# Side-chain edits to a minibinder against the LexA repressor

The binder covers a broad surface of LexA, the repressor of the bacterial SOS response. This surface takes in a strand near the amino terminus, a second strand leading into a pair of arginines, and an adjoining patch of hydrophobic and charged residues. All structures and effects described here are computed, and none rests on a binding measurement.

LexA target: MPGRKRGLPISAEGVARLGPVGEGGEALWLDRRLFSPRPDYLLRVQGDSMIEDGILDGDLVGVHRTPEARDGQTVVARVDGELTIKRLQRGADRIRLLPRNPAHAPIEVHPGQDFAIEGVYCGLVRRG

Starting binder: VSEVDSFTLEADAETDEEWRAFLEEMLDYARFLIRLVEKTRNGPVVPGLPVSQDKDIYLAVEAPREVKLRFLRSVERQIEEGLREVEEAMR

In silico complex, binder last:
């Protein structure tokens, strides 16, 4: 026999209904194999700062959880309590978050700023 | 859009030790999502749970921030209960 399959049932009832008649939440079933790397969470894109990389307002982007990224990767970063998707520029003594839209300016990351890499971009879903 | 009343966190686990390790990983993941939602003001995070390890099926939840937190904290509590049950079984 193949390996033993186990499950923990999770109930969503009694906390928050997810659906059209509930508290306005909805659920989406995704096959993570469609992404590379596999995402751990998703973001709904707001804005157009990454349009040259094909990431558009309203896209659902996958994010792989990691606190570290290499120079040139597209990352999700938390800066002063806001999440942003940018290309990471990691230099010897400075970090910048680069938009992929000439209408937007780079974000300079300063020492002591509330800054964290919250993951790397895995791909997107666009419904349409 | 469908309602979600329940789902199952699944894994191949031959031993109670392997099952406990999976649940601990899921608990850490749920706690990470709670912290991420709490640390961000604008709420773009769509938390998701890997509901089947071997099939890579993912349940993504898009909801107002308060609803996301209530959902995630409920998931956290239920995983903690599952951990208590497997730990008791291992005695």
């Amino acid at each position: 026999m193949p390996g033993r399959k186990r499950g923990l049932p999770i109930s969503a009832e009694g906390v928050a209904r997810l659906g059209p008649v509930g508290e306005g939440g909805e659920a989406l079933w995704l096959d993570r194999r469609l992404f590379s790397p596999r995402p751990d969470y998703l973001l709904r894109v707001q804005g157009d700062s990454m349009i040259e990389d094909g990431i558009l307002d309203g896209d659902l982007v996958g994010v792989h959880r990691t606190p570290e990224a290499r120079d040139g990767q597209t990352v999700v970063a938390r800066v002063d309590g806001e999440l942003t998707i940018k290309r990471l520029q990691r230099g010897a003594d400075r970090i910048r978050l680069l938009p992929r839209n000439p209408a937007h300016a780079p974000i300079e990351v300063h020492p002591g700023q509330d800054f964290a890499i919250e993951g790397v971009y895995c791909g997107l879903v666009r419904r349409g | 859009v469908s309602e979600v009343d329940s789902f199952t966190l699944e894994a191949d686990a031959e031993t109670d030790e392997e099952w406990r390790a999976f649940l601990e990983e899921m608990l850490d993941y749920a706690r990470f999502l709670i912290r991420l939602v709490e640390k961000t003001r604008n709420g773009p995070v769509v938390p998701g749970l890997p509901v089947s390890q071997d099939k890579d099926i993912y349940l993504a939840v898009e909801a107002p921030r308060e609803v996301k937190l209530r959902f995630l904290r409920s998931v956290e509590r239920q995983i903690e209960e599952g951990l208590r049950e497997v730990e008791e079984a291992m005695r």

The 91-residue binder pairs its first strand with LexA R6–I10 and its third with LexA E26–L30, while its first helix and the following loop cover LexA Y41–R44 and R78–L83. Each mutant is built on, and compared with, the current lead, initially this starting design. Target residues are marked as LexA's; all others belong to the binder.

## E3G + E14G

The binder with E3G + E14G is predicted to be a comparable hit to the current lead, which stays. Both loop glutamates only graze the target, E3 near LexA R17 and P20, and E14 near LexA G3 and R4. The glycines are equally peripheral, so there seems little to lose.

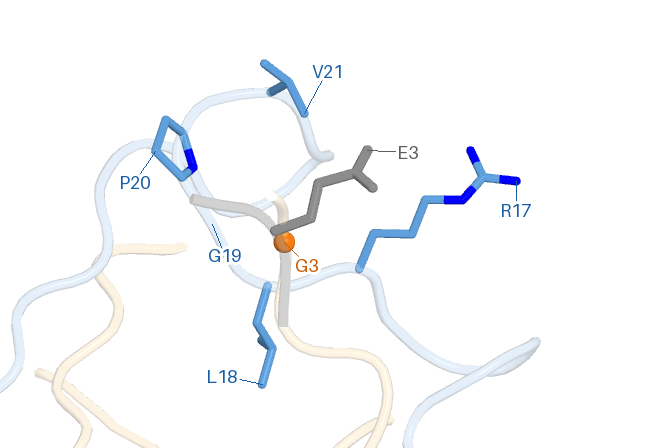
E3G beside LexA R17–V21, with the old side chain gray, the new one orange and target residues blue. These views use one predicted model apiece and draw its polar contacts as dashes; a bond that most other predictions lack is treated as absent in the text.

## F7W + L33Y

The modeled complex suggests that F7W + L33Y leaves binding essentially unchanged, and the edits are dropped. On the first strand, W7 keeps the phenylalanine's contacts with LexA I10 and also reaches LexA A12 and W29. In the first helix, Y33 still lies against LexA Y41 and adds a hydrogen bond to the LexA D40 backbone. Y29 loses its own bond to that backbone, so gains and losses may cancel.

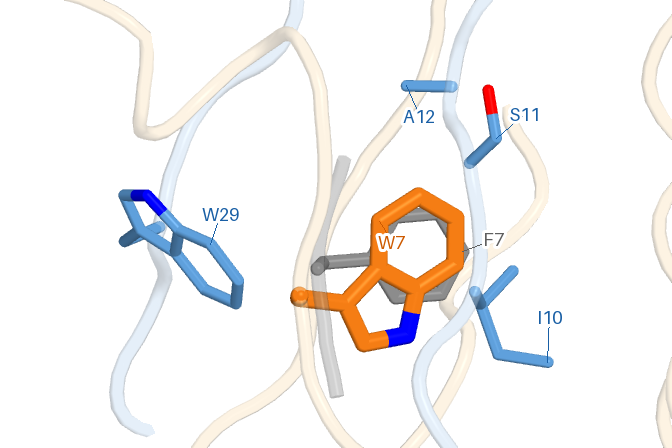
F7W with LexA I10, S11, A12 and W29.

## V46T + Q78S

With V46T + Q78S, predicted binding goes down, and the lead is kept. Loop residue V46 bonds to the LexA L42 backbone and nestles against LexA L42 and L60. Threonine, similar in size but polar, loses L60. In the second helix, S78 still meets LexA I10 but lacks the glutamine's hydrogen bond to the LexA S11 backbone, which S74 now makes. Poorer hydrophobic packing is a plausible cause.

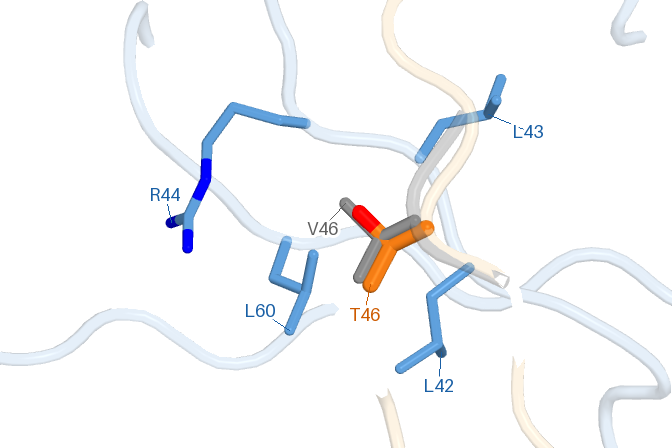
V46T with LexA L42, L43, R44 and L60.

## S6T + K55N

The computed outcome of S6T + K55N for target engagement is no real change, and neither edit is retained. T6 rests against LexA P9, whereas serine only brushed the neighboring residues. Loop residue K55 has no persistent partner, and asparagine merely skims LexA R32. Both positions appear marginal.

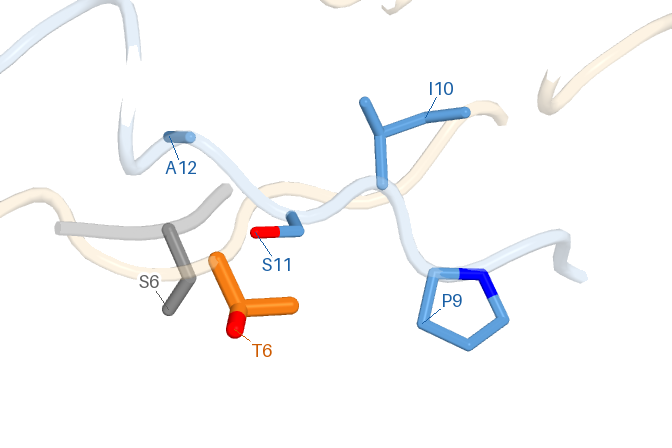
S6T with LexA P9–A12.

## W19R + Q78L

In silico, W19R + Q78L should not appreciably alter affinity, so the lead stands. W19, in the first helix, covers LexA R6, G7 and L8; arginine substitutes a hydrogen bond to the R6 backbone. L78 loses the bond to LexA S11 and most contact with LexA I10. The binder also shifts, breaking backbone bonds at D5 and F7. The contacts do not explain why these losses are tolerated.

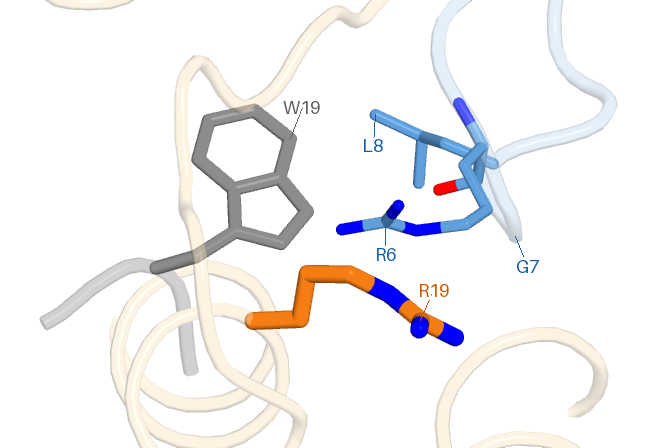
W19R with LexA R6, G7 and L8.

## V4T + Y58L

The binder with V4T + Y58L is a stronger predicted hit and becomes the current lead. Loop position 4 goes from faint contact to no lasting contact. On the third strand, L58 keeps the backbone pairing with LexA L30 and the contacts with LexA R32 and D40. It gives up the tyrosine's packing against L30 and hydrogen bond to D40, but gains LexA P39. A compact aliphatic side chain may fit better here, although neither edit is tested alone.

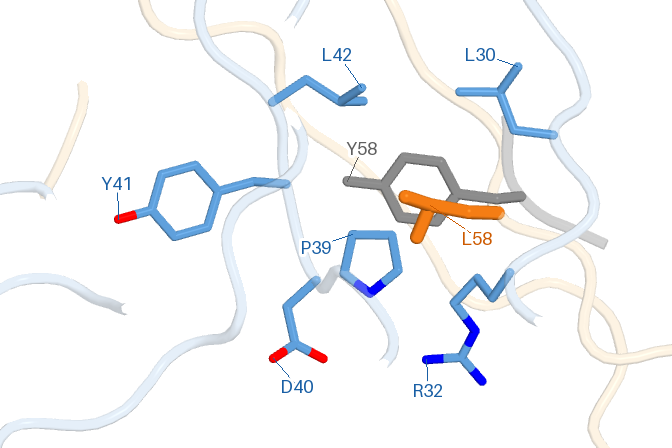
Y58L with LexA L30, R32 and P39–L42.

## L9I + R70Q

Modeling suggests that L9I + R70Q does not noticeably change binding, and the pair is set aside. Isoleucine, which suits strands well, preserves the leucine's backbone bond to LexA L8 and contact with LexA I10. Position 70, in the second helix, has no consistent partner as either residue.

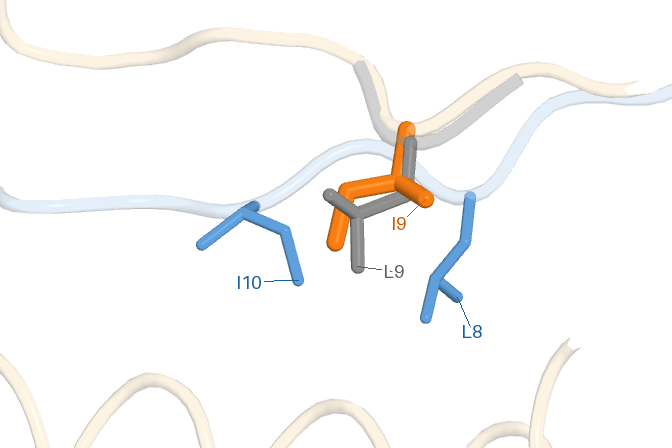
L9I with LexA L8 and I10.

## E3V + F32W

Predicted binding goes up with E3V + F32W, and both edits are carried forward. In the current lead E3 forms a salt bridge with LexA R17, which valine gives up for a light touch on LexA A27. In the first helix, W32 meets the same partners as phenylalanine, LexA Y41 and R65. Its larger ring may cover them more fully, but the contacts do not show which edit helps.

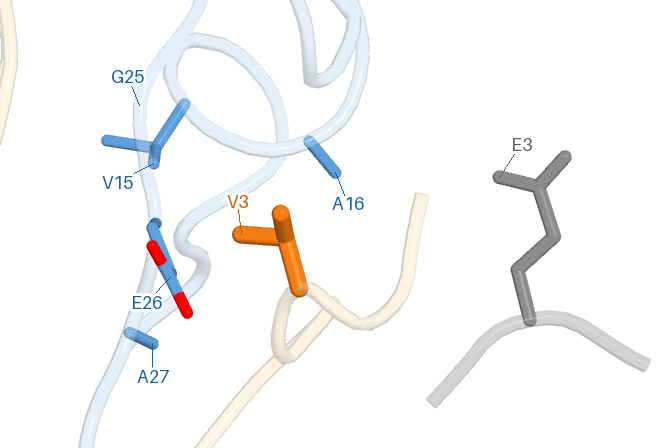
E3V, with the old binder laid onto the new pose, near LexA V15, A16 and G25–A27.

## T4R + R41S

For engagement of the target, T4R + R41S is a predicted loss and is discarded. Position 4 only grazes LexA A12 either way. Loop residue R41 bonds to the backbones of LexA D80 and G81 and forms a salt bridge with LexA E82. Serine, short and uncharged, holds only G81, which probably accounts for the decline.

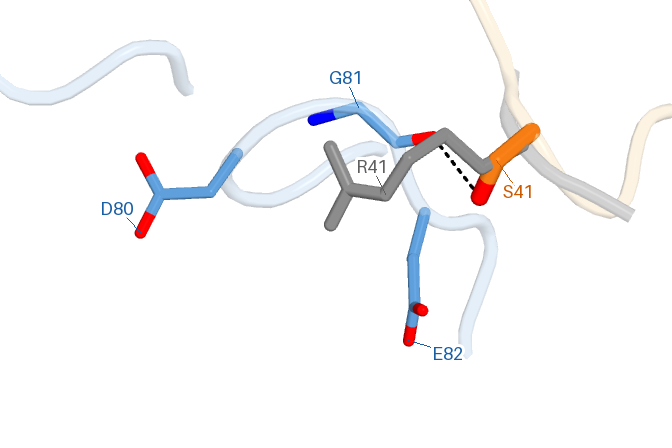
R41S with LexA D80, G81 and E82.

## E14Q + L23R

By calculation, E14Q + L23R should lower affinity, so the lead remains. Q14 loses the glutamate's contact with LexA G3. R23 still reaches LexA L8 from the first helix, but sets a charge against a hydrophobic partner. D5 and A13 lose their backbone bonds to the target, suggesting that the strand pairing frays at both ends.

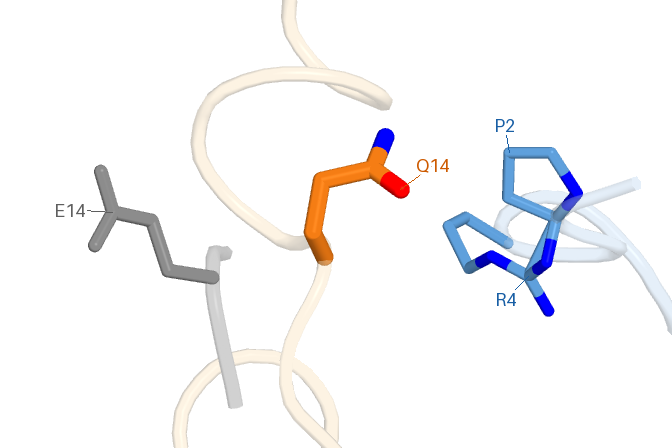
E14Q, with the old binder laid onto the new pose, near LexA P2 and R4.

## K39R + D56N

The binder with K39R + D56N is expected to be a weaker hit than the current lead and is not adopted. At the end of the first helix, R39 lies against the like-charged LexA R78, just as lysine does. On the third strand, D56 forms salt bridges with LexA R32 and R38, which neutral asparagine trades for a hydrogen bond to R38. The missing negative charge is the likelier cause.

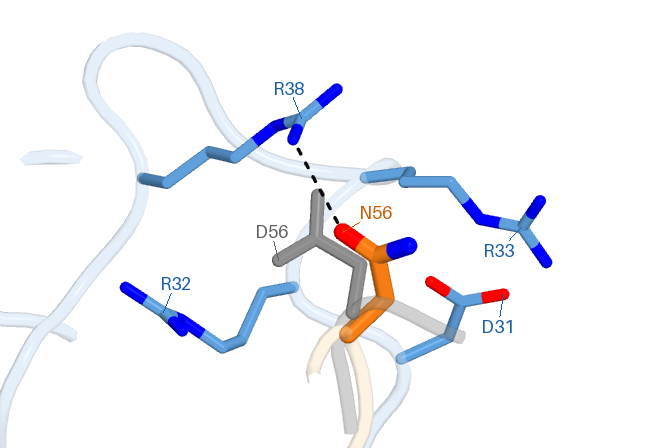
D56N with LexA D31, R32, R33 and R38.

## A11I + L23H

The modeled complex suggests that A11I + L23H loosens binding, and the lead is unchanged. On the first strand, I11 keeps the alanine's backbone bond to LexA R6 and gains nothing from its bulk. H23 loses the leucine's contact with LexA L8, consistent with a preference for a nonpolar side chain there.

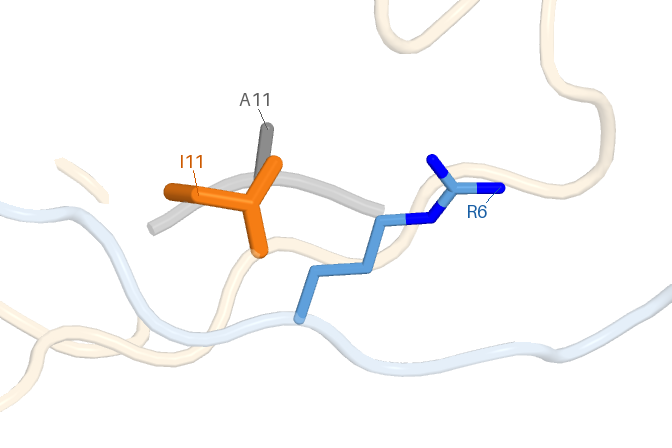
A11I with LexA R6.

## A11E + Q78L

With A11E + Q78L, computed binding drops sharply, and the mutant is abandoned. E11 keeps the backbone bond to LexA R6 but forms no salt bridge with it. L78 retains LexA I10 and loses LexA S11, while L23 separates from LexA L8. Since Q78L was tolerated in an earlier mutant, suspicion falls on A11E, though the background and partner edit differed.

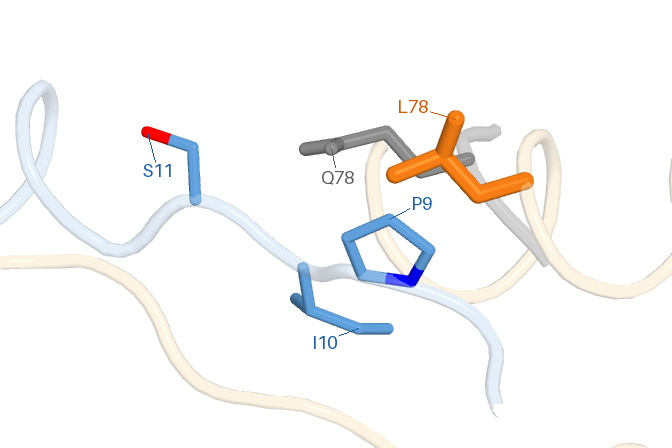
Q78L with LexA P9, I10 and S11.

## V46Y + A60P

The predicted outcome of V46Y + A60P is a loss of engagement, and neither edit is kept. Tyrosine, perhaps too large for the site, loses the valine's hold on LexA L42 and L60. Proline has no amide hydrogen to donate, and the third strand's backbone bond from position 60 to LexA L28 disappears. Either disruption could suffice.

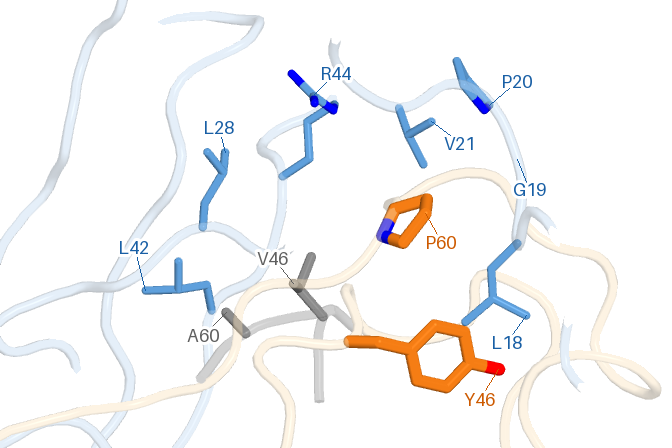
V46Y and A60P with LexA L18–V21, L28, L42 and R44.

## K39R + V45I

In silico, K39R + V45I should raise affinity, and this mutant becomes the current lead. R39 again reproduces the lysine's contact with LexA R78. Loop residue V45 only skims LexA Y41–L43 and L83, whereas the longer isoleucine settles against L83. Y29 also gains LexA R65, and I79 gains LexA L8. Better hydrophobic packing is a reasonable explanation, though V45I is not tested alone.

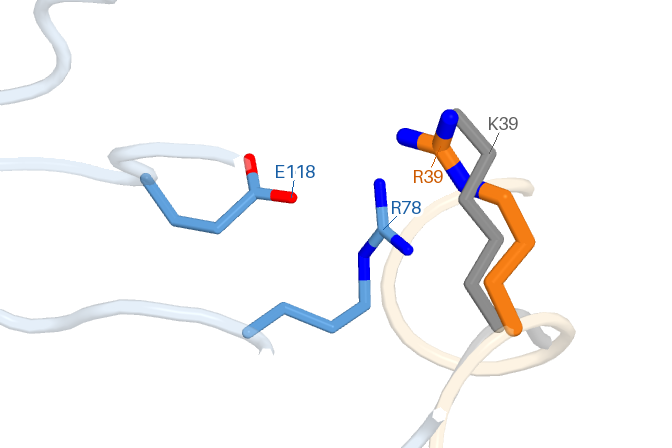
K39R with LexA R78 and E118.

## E10I + V46A

The binder with E10I + V46A is predicted to be a far weaker hit, so the lead holds. I10, on the binder's first strand, makes firmer contact with LexA K5 than glutamate does, but removes an acid from basic surroundings. A46 loses LexA L60 and the backbone bond to LexA L42, and probably leaves this hydrophobic site underfilled.

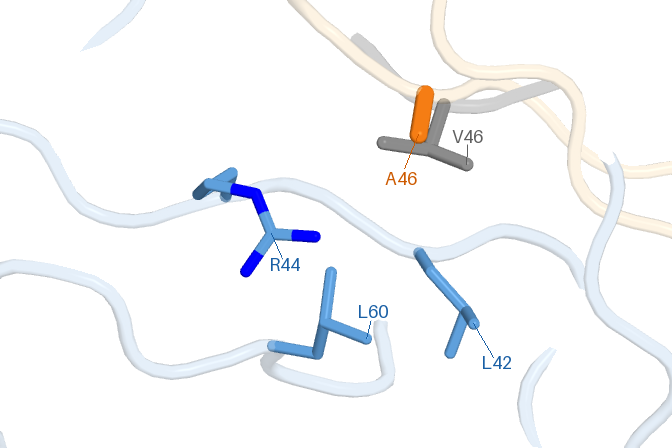
V46A with LexA L42, R44 and L60.

## F7Y + R41H

The model suggests that F7Y + R41H greatly loosens binding, and both edits are dropped. Like tryptophan before it, Y7 keeps LexA I10 and adds LexA A12 and W29. H41 holds LexA G81 but, like serine, loses the bond to LexA D80 and the salt bridge with LexA E82. This points to position 41, although the contacts do not explain the size of the fall.

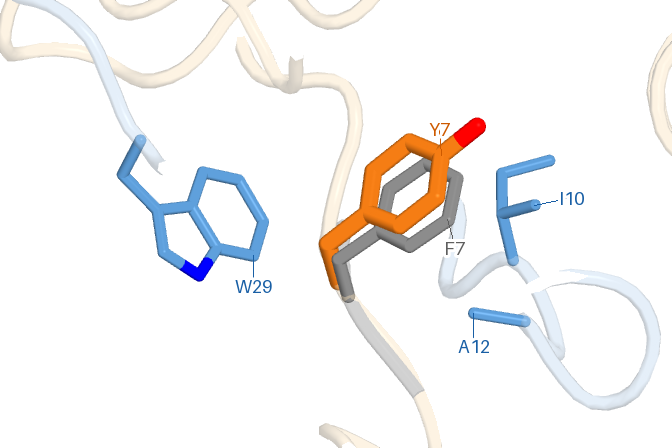
F7Y with LexA I10, A12 and W29.

## The final design

The best design carries E3V + V4T + F32W + K39R + V45I + Y58L. It is predicted to bind far better than the starting design, and its interface is modeled with confidence.

Final binder: VSVTDSFTLEADAETDEEWRAFLEEMLDYARWLIRLVERTRNGPIVPGLPVSQDKDILLAVEAPREVKLRFLRSVERQIEEGLREVEEAMR

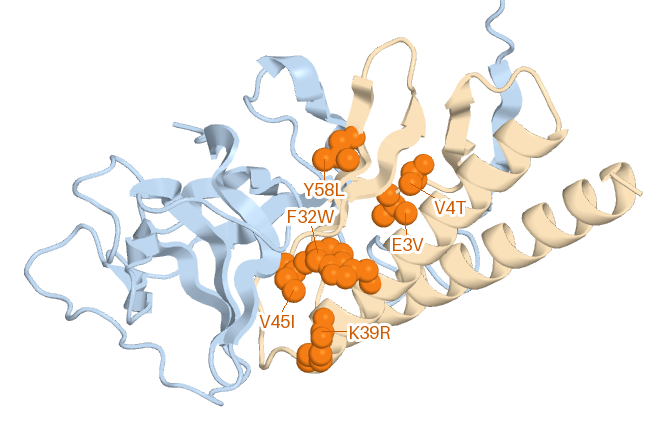
The whole final complex, with LexA pale blue, the binder pale orange and side chains that differ from the start as orange spheres.

## What LexA asks of a binder

The predictions favor intact backbone pairing along both LexA strands, through binder positions 7, 9 and 11 and positions 56, 58, 60 and 62. On this framework they favor valine at 46 against LexA L42 and L60, and leucine at 23 against LexA L8. Two charges appear important: arginine at 41 for LexA E82, and aspartate at 56 for LexA R32 and R38. Tryptophan at 32, isoleucine at 45 and leucine at 58 each accompany a predicted gain, although each arrives with a partner edit that may share the credit.

The models argue against polar, smaller or much larger residues at 46, charged or polar ones at 23, replacement of the small alanine at 11, proline at 60, and loss of the charge at 41 or 56. Positions 6, 55 and 70 appear more forgiving. Extra contacts from a larger ring at 7 bring no evident predicted benefit, so the established backbone bonds, salt bridges and close hydrophobic fits deserve priority.